Client: My target is ribosome-binding factor A from Pseudomonadota: MPNDFSRTDRIAEQIKRELAVLISNHVKDPRVGMVSILDVKVTKDLSQAKVYFDTLQVESHDECEKGLNRAAGFLRRELGRAIKLRLTPSLQFIYDDTELKANQLSHIIDQAVASDHHSNNTD

My starting design is this nanobody: QLQLQESGPGLVKPSETLSLTCTVSGGSISDEDYLWSWIRQPPGKGLEWIGHIYYTGHANYNPSLKNRVTISVDTSKNQFSLKLSSVTAADTAVYYCARAPVFGNSEPSRGQGTLVTVSS

A model of the two together, with the target as the first chain:
Amino acid sequence: MPNDFSRTDRIAEQIKRELAVLISNHVKDPRVGMVSILDVKVTKDLSQAKVYFDTLQVESHDECEKGLNRAAGFLRRELGRAIKLRLTPSLQFIYDDTELKANQLSHIIDQAVASDHHSNNTD
Amino acid sequence: QLQLQESGPGLVKPSETLSLTCTVSGGSISDEDYLWSWIRQPPGKGLEWIGHIYYTGHANYNPSLKNRVTISVDTSKNQFSLKLSSVTAADTAVYYCARAPVFGNSEPSRGQGTLVTVSS
């Protein structure tokens, strides 16, 4: 039996796999470097796709994001040829700092729990 | 109109360094949308990519040549160059400089090429 994935989830998974190949083969901008596509979120009308990525060069992620987004129009066209979509979503590349934010939130929660148990803090 | 002109010695002795310069006119080497490449074609063989450089100085090289190759850019002269060390007869080829976009699958714009022969 097929899984319960929605049509947009299946399209998002296909986009994720194809973009990884297309970027590796066709984007030679040195500011982009090595990237991993982490997640793709597509609107219900299939007009837009947010592409979350990570990079080994965290300190230069702004330049990587800029380079990927400059290539977005080209990548959208190649994506339409690689997968048989009659309507290919526009692409927006977003650096995914989820691990950094998750670590920051865990630290905030630990501090909040410690503060709830402490006697007083007059600062 | 973009023009790429290769220049340098046509004859190089074995073990020496092959040195070529590409002069760019009708365009700027500092254009952030382009990479500047060296390609060669040995007699009777296909094209072999040597490497490319971005105007900021970032370069990538063919792994089979990377120990012997250096590509550099001089933005003030609108030129980029190739140095290939320790040459042998196998390095005899027509050498082309070329411009390619930083993304896409378009064919590079090549110069006319210059023959470099490695011989005693």
């Amino acid at each position: 039996m097929p899984n319960d994935f929605s049509r947009t989830d299946r399209i998002a998974e296909q986009i994720k796999r194809e973009l990884a190949v297309l970027i590796s083969n066709h984007v030679k901008d040195p500011r982009v470097g090595m990237v991993s596509i982490l997640d793709v979120k597509v609107t219900k009308d299939l007009s837009q796709a947010k592409v979350y990525f990570d990079t080994l060069q965290v300190e230069s992620h702004d330049e990587c994001e800029k380079g990927l987004n400059r290539a977005a129009g080209f990548l959208r066209r190649e994506l339409g040829r690689a997968i048989k979509l009659r309507l290919t979503p526009s692409l927006q590349f977003i650096y995914d700092d989820t691990e950094l934010k998750a670590n920051q939130l865990s630290h905030i929660i630990d501090q909040a729990v410690a503060s709830d148990h402490h006697s007083n803090n007059t600062d | 109109q973009l023009q790429l002109q290769e220049s340098g010695p046509g004859l190089v002795k074995p073990s020496e360094t092959l040195s070529l310069t590409c002069t760019v006119s009708g365009g700027s080497i500092s254009d952030e949308d382009y990479l500047w490449s060296w390609i060669r074609q040995p007699p009777g063989k296909g094209l072999e990519w040597i490497g490319h450089i971005y105007y900021t100085g970032h370069a990538n090289y063919n792994p089979s040549l990377k120990n012997r190759v250096t590509i550099s850019v001089d933005t003030s002269k609108n030129q980029f160059s190739l140095k290939l060390s320790s040459v042998t007869a196998a390095d005899t080829a027509v050498y082309y400089c070329a411009r390619a976009p930083v993304f896409g699958n378009s064919e590079p714009s090549r110069g006319q090429g210059t023959l470099v022969t490695v011989s005693s």

How does it sit on the target?

Consultant: Every structure and binding outcome here is a prediction from a computed model, not a measurement. Numbering runs sequentially along each chain, without an antibody scheme.

The nanobody covers a target loop, V27 to R31, and the neighboring helices. In CDR1, E32 forms salt bridges with target R31 and R70, D33 also pairs with R70, and L35 rests against target K28. In CDR2, Y54 and H58 lie against target P30, and Y54 hydrogen-bonds to target R31. CDR3 bonds backbone to backbone, V102 with target K28 and D29, and G104 with target H26. Between them, binder F103 nestles among target V27, R70, A71 and F74.

Client: What does D to A at position 33 do?

Consultant: It is predicted to be harmful. Alanine lacks the charge for the salt bridge with target R70, and the variant has no reliably modeled placement. That charge pair probably helps hold CDR1, and the starting design remains the running best.

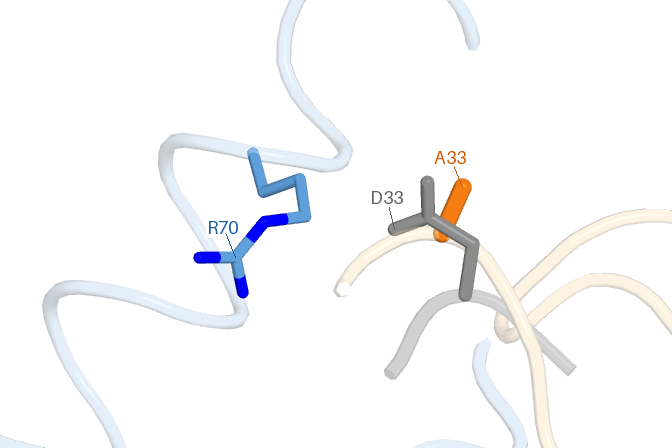
D to A at position 33 beside target R70, with the old side chain gray, the new one orange and the target blue. The close-ups each come from a single predicted structure, whose polar contacts are dashed; the text counts only contacts that most of the models share.

Client: And E to D at position 32?

Consultant: The predicted effect is negative. Glutamate reaches target R31 and R70, whereas aspartate carries the same charge on a shorter side chain. Lost reach is a plausible cause, though the variant's position is too uncertain to describe its contacts.

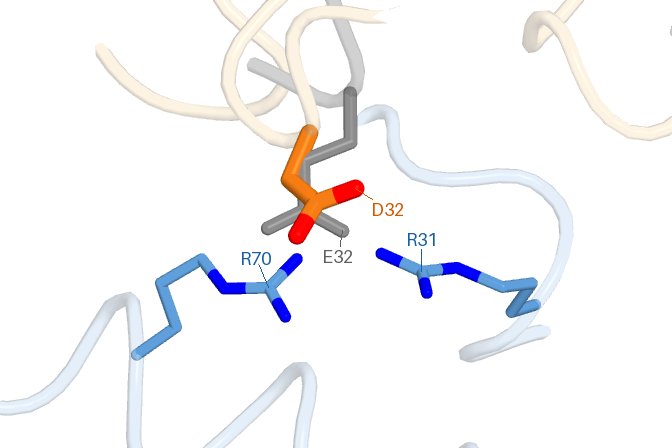
E to D at position 32, with target R31 and R70.

Client: How about V to A at position 102?

Consultant: This variant is predicted to bind much more tightly and becomes the running best. Alanine gives up valine's packing against target D29 but keeps the backbone hydrogen bonds to target K28 and D29. Binder H52 now bonds to the backbone of target K28 and touches P30, while binder H58 meets target R31, which loses its salt bridge to binder E32. The smaller side chain may let the target loop settle against CDR2.

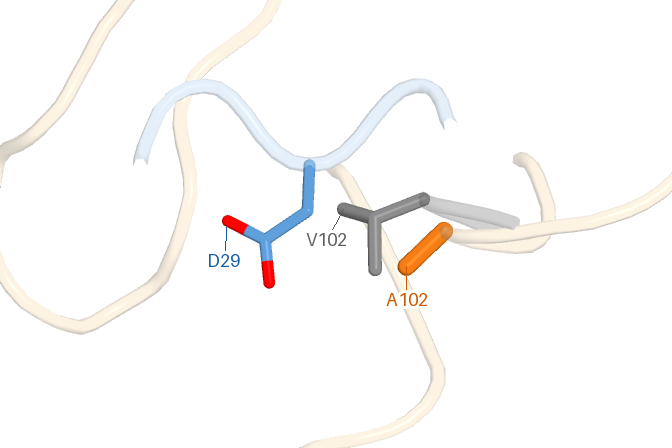
V to A at position 102, with target D29.

Client: With A102 in place, what about F to Y at position 103?

Consultant: That is predicted to be helpful, and it is carried forward. Tyrosine sits against target V27, R70, A71 and F74, just as phenylalanine does. Its hydroxyl may suit a partly exposed site, but the unchanged contacts do not explain the gain.

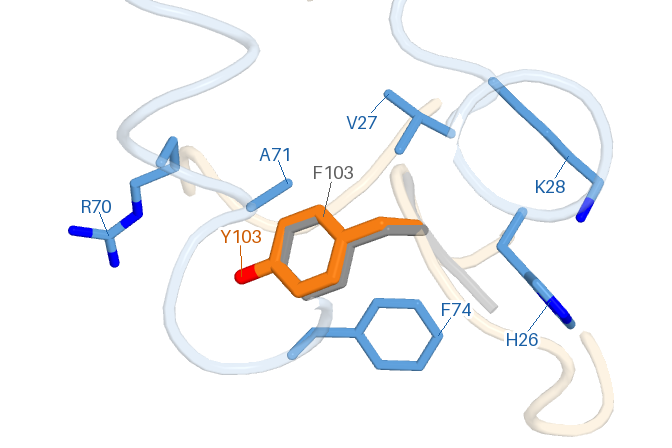
F to Y at position 103, with target residues including V27, R70, A71 and F74.

Client: What happens with L to T at position 35?

Consultant: It is predicted to be harmless but no improvement, so leucine stays. In the running best, leucine touches target K28 and P30; threonine reaches only P30. Binder H52 and G104 lose hydrogen bonds to target K28, while binder A102 gains contact with target D29. These shifts appear to have little net effect.

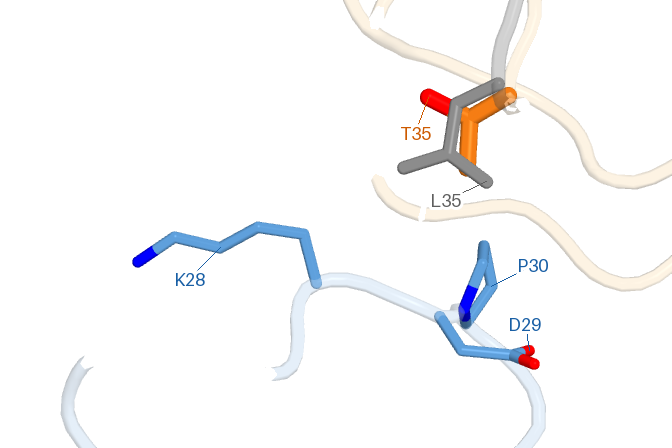
L to T at position 35, with target K28, D29 and P30.

Client: And H to F at position 52?

Consultant: This mutation is predicted to destabilize the complex greatly. Histidine bonds to the backbone of target K28 and rests on P30, whereas phenylalanine only grazes them. Binder H58 also loses contact with target R31, binder N60 with target P30, and binder G104 its bond to target K28. The site seems to prefer a compact, polar ring.

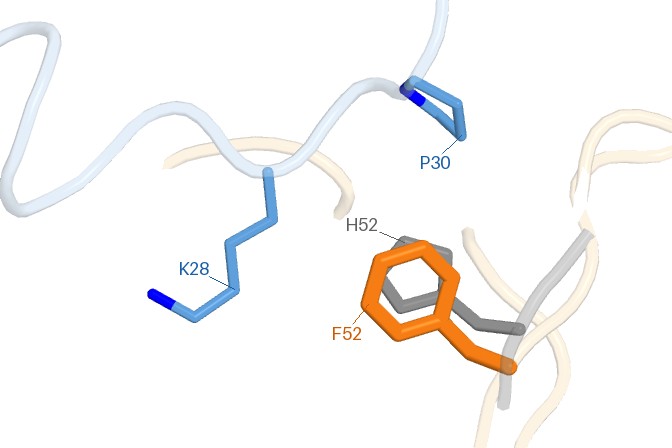
H to F at position 52, with target K28 and P30.

Client: What about Y to N at position 54?

Consultant: The variant is predicted to bind more weakly. Tyrosine lies against target P30 and R31 and hydrogen-bonds to R31; asparagine bonds to target D29 instead. Binder E32 regains its salt bridge with target R31 and binder L35 touches target D29, but binder H58 loses its contact with R31. The new interactions apparently cannot replace the ring's broad surface.

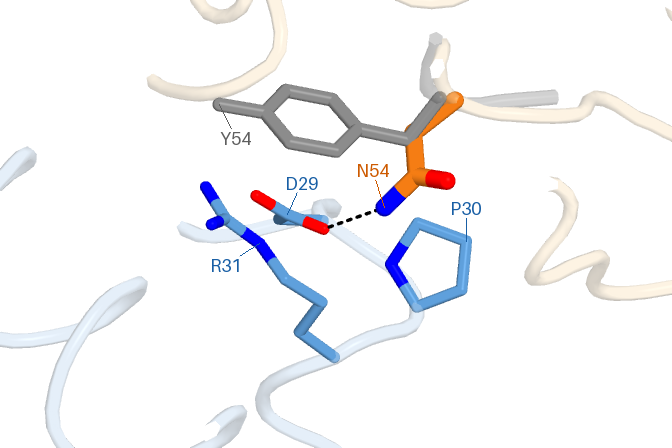
Y to N at position 54, with target D29, P30 and R31.

Client: How does A to T at position 102 fare?

Consultant: It is computed to be unfavorable. The backbone bonds to target K28 and D29 survive, but neighboring binder Y103 loses contact with target V27 and R70. Threonine, like valine, branches close to the backbone, and that bulk may disturb how CDR3 sits.

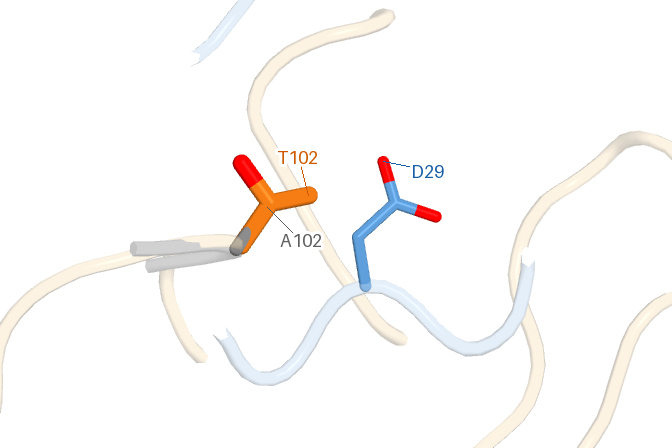
A to T at position 102, with target D29.

Client: And Y to R at position 103?

Consultant: The predicted effect is strongly negative. Tyrosine fills the patch formed by target V27, R70, A71 and F74, and with arginine no dependable arrangement emerges. Removing the ring from a largely nonpolar patch, while bringing positive charge near target R70, could account for that.

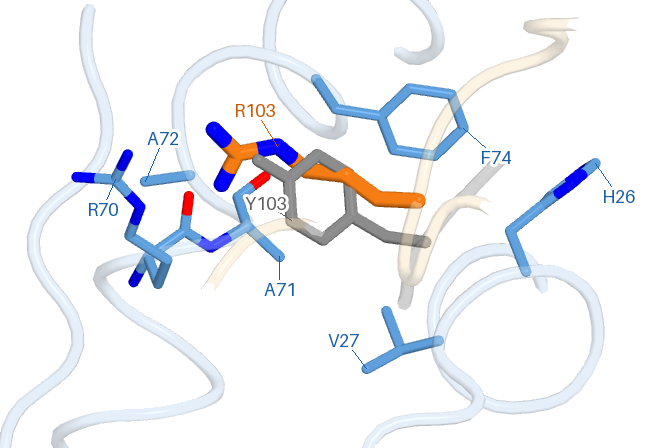
Y to R at position 103, overlaid on the earlier design's pose, with target residues including V27, R70, A71 and F74.

Client: What does E to D at position 32 do in the current running best?

Consultant: It is predicted to be harmful here too. Aspartate still touches target R70 but loses the salt bridge that glutamate makes. This suggests that the negative charge needs the longer side chain to meet its partner.

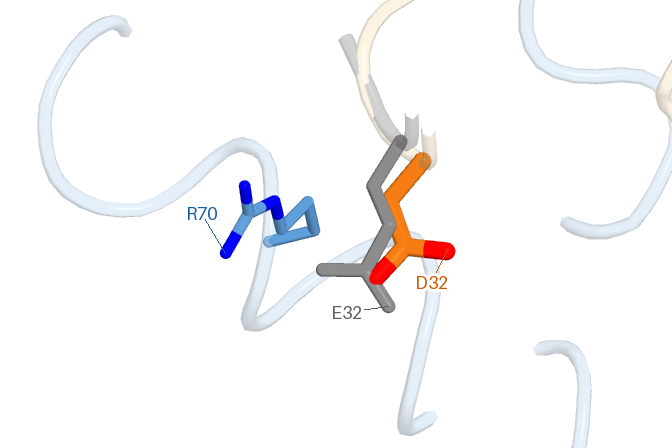
E to D at position 32, with target R70.

Client: What about N to W at position 60 of the binder?

Consultant: That is computed to be highly unfavorable. Asparagine rests against target P30, while the tryptophan variant cannot be placed with confidence. The large ring system may not fit beside the target loop.

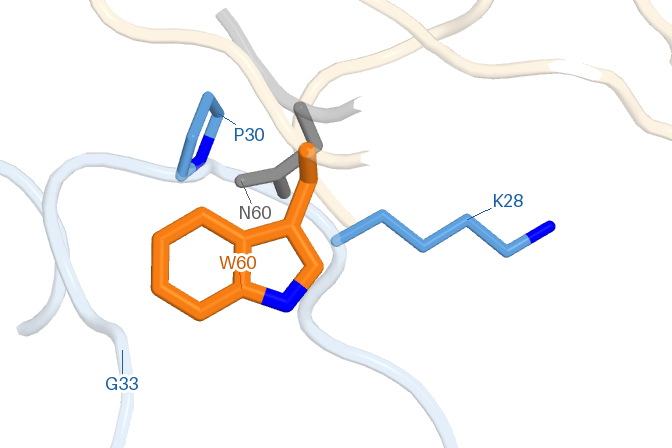
N to W at position 60, with target K28, P30 and G33.

Client: And H to Y at position 52?

Consultant: This variant is predicted to bind far more weakly. Tyrosine merely brushes target K28, losing histidine's bond to that backbone and its contact with target P30. Binder L35 and N60 also lose P30, and binder H58 loses target R31, although binder A102 gains target D29. As with phenylalanine, the larger ring seems to unsettle its neighbors, and a hydroxyl offers no rescue.

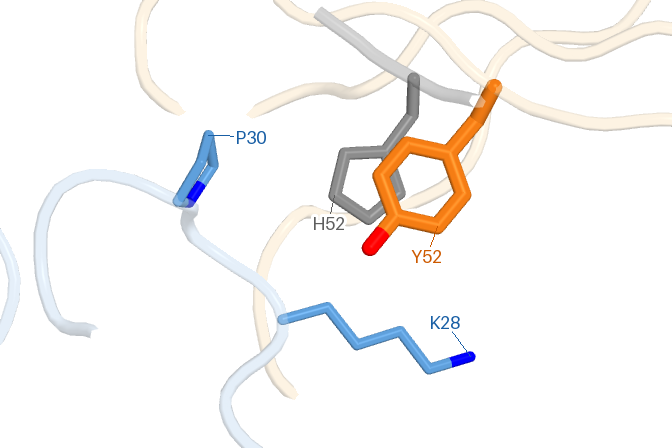
H to Y at position 52, with target K28 and P30.

Client: How about L to Y at position 35?

Consultant: It is predicted to stabilize the complex, joining A102 and Y103 in the running best. Tyrosine touches target K28 and P30 as leucine does, so the differences lie around it. Binder H58 and N60 gain hydrogen bonds to the backbone of target P30, and binder A102 meets target D29. In exchange, N60 loses its packing against P30, and binder H52 and G104 lose their bonds to target K28. The ring may seat the target loop more favorably against CDR2.

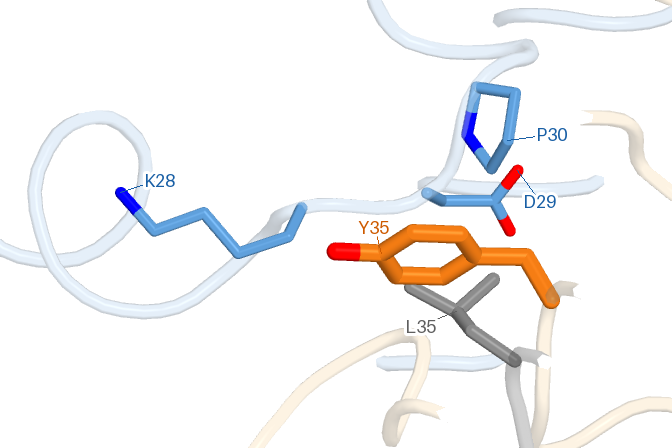
L to Y at position 35, with target K28, D29 and P30.

Client: From there, what does Y to L at position 54 do?

Consultant: It is predicted to be very harmful. Leucine keeps contact with target P30 and R31 but lacks tyrosine's contact with target D29 and its hydrogen bond to R31. Binder E32 stops packing against target R70, and binder N60 loses its bond to target P30. Nonpolar bulk alone appears insufficient here.

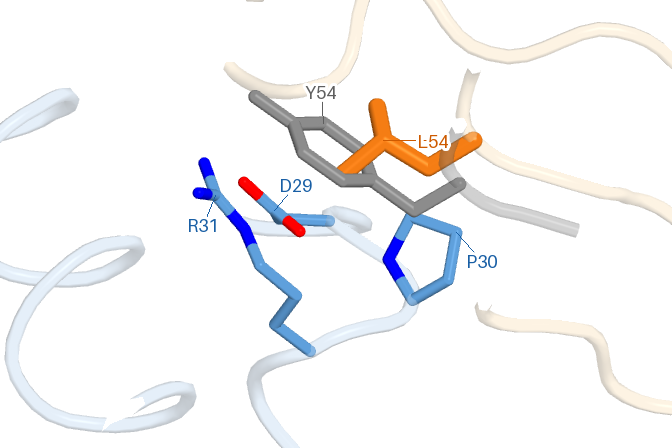
Y to L at position 54, with target D29, P30 and R31.

Client: And Y to D at position 54?

Consultant: The variant is predicted to bind much more weakly. Tyrosine spans target D29, P30 and R31, whereas aspartate yields no trustworthy model of the complex. Although it could in principle pair with target R31, it removes the ring and may be repelled by target D29.

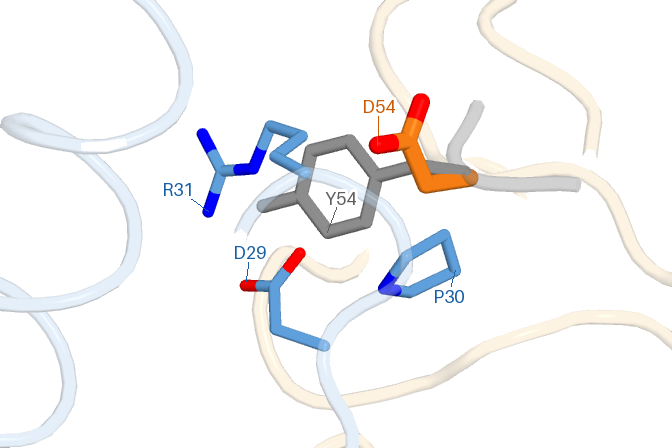
Y to D at position 54, overlaid on the earlier design's pose, with target D29, P30 and R31.

Client: What happens with G to D at position 104?

Consultant: This is predicted to destabilize the complex severely. The backbone bond to target H26 remains and aspartate adds contact with target F74, so no lost contact explains it. Placing a charge against a nonpolar ring may be costly, or CDR3 may need glycine's backbone freedom.

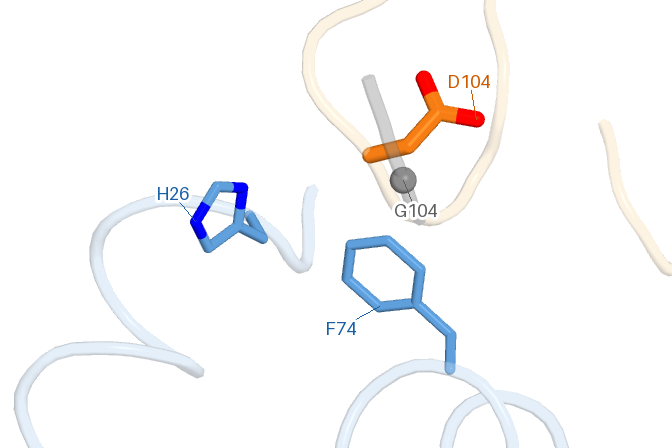
G to D at position 104, with target H26 and F74.

Client: How does N to W at position 60 fare with binder Y35 present?

Consultant: Again the predicted effect is strongly negative. Tryptophan lies against target P30 and R31 but forfeits asparagine's hydrogen bond to the P30 backbone. Binder H58 loses its bond there too, and binder Y54 loses contact with target D29 and P30. The added bulk seems to make contact at its neighbors' expense.

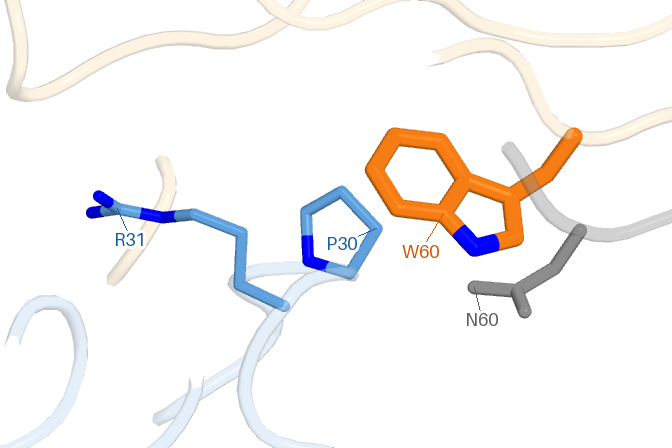
N to W at position 60, with target P30 and R31.

Client: And A to W at position 102?

Consultant: It is computed to be very unfavorable. Alanine sits against target D29 with its backbone bonded to target K28 and D29, while the tryptophan variant's placement is unresolved. Since valine and threonine also fare worse than alanine, there is probably little room where the backbones meet.

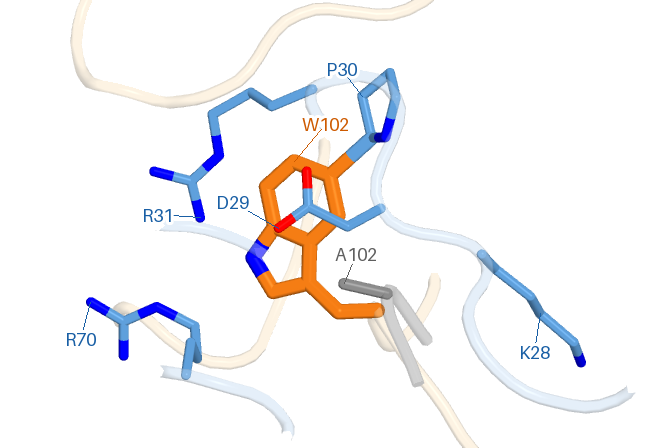
A to W at position 102, with target K28, D29, P30, R31 and R70.

Client: Which design is best overall?

Consultant: The one combining L to Y at position 35, V to A at position 102 and F to Y at position 103. It is predicted to bind far more tightly than the start, with a confidently modeled interface.

Its sequence is: QLQLQESGPGLVKPSETLSLTCTVSGGSISDEDYYWSWIRQPPGKGLEWIGHIYYTGHANYNPSLKNRVTISVDTSKNQFSLKLSSVTAADTAVYYCARAPAYGNSEPSRGQGTLVTVSS

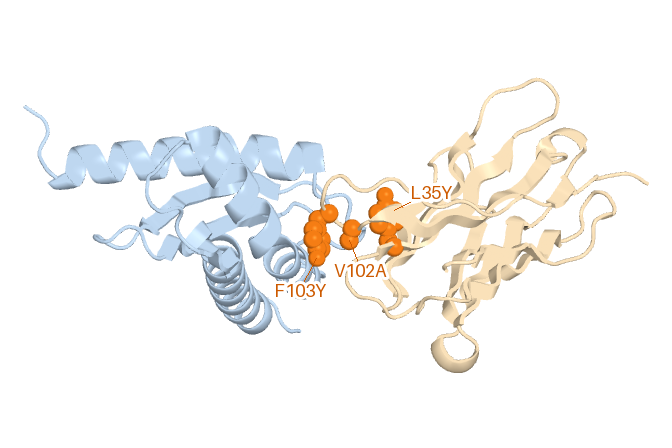
The whole final complex, with the target pale blue, the binder pale orange and the side chains that differ from the start as orange spheres.

Client: So what does this target want from a binder?

Consultant: The predictions favor a CDR3 that lies backbone to backbone with target H26, K28 and D29, with small residues, A102 and G104, flanking an aromatic one. At binder position 103, tyrosine does best of those compared against target V27, R70, A71 and F74.

Around target P30, they favor tyrosines at binder positions 35 and 54, a compact histidine at 52, and polar side chains, H58 and N60, that bond to the target backbone, although no variant tests H58 itself. Facing target R70, they favor the binder's acidic E32 and D33, with glutamate's full length at 32.

They argue against extra bulk at binder positions 52, 60 and 102, replacing the rings at 54 and 103, aspartate at 104, and shortening or removing the CDR1 acids. A new contact is worth judging by what happens to its neighbors, because on this target it can come with much weaker predicted binding.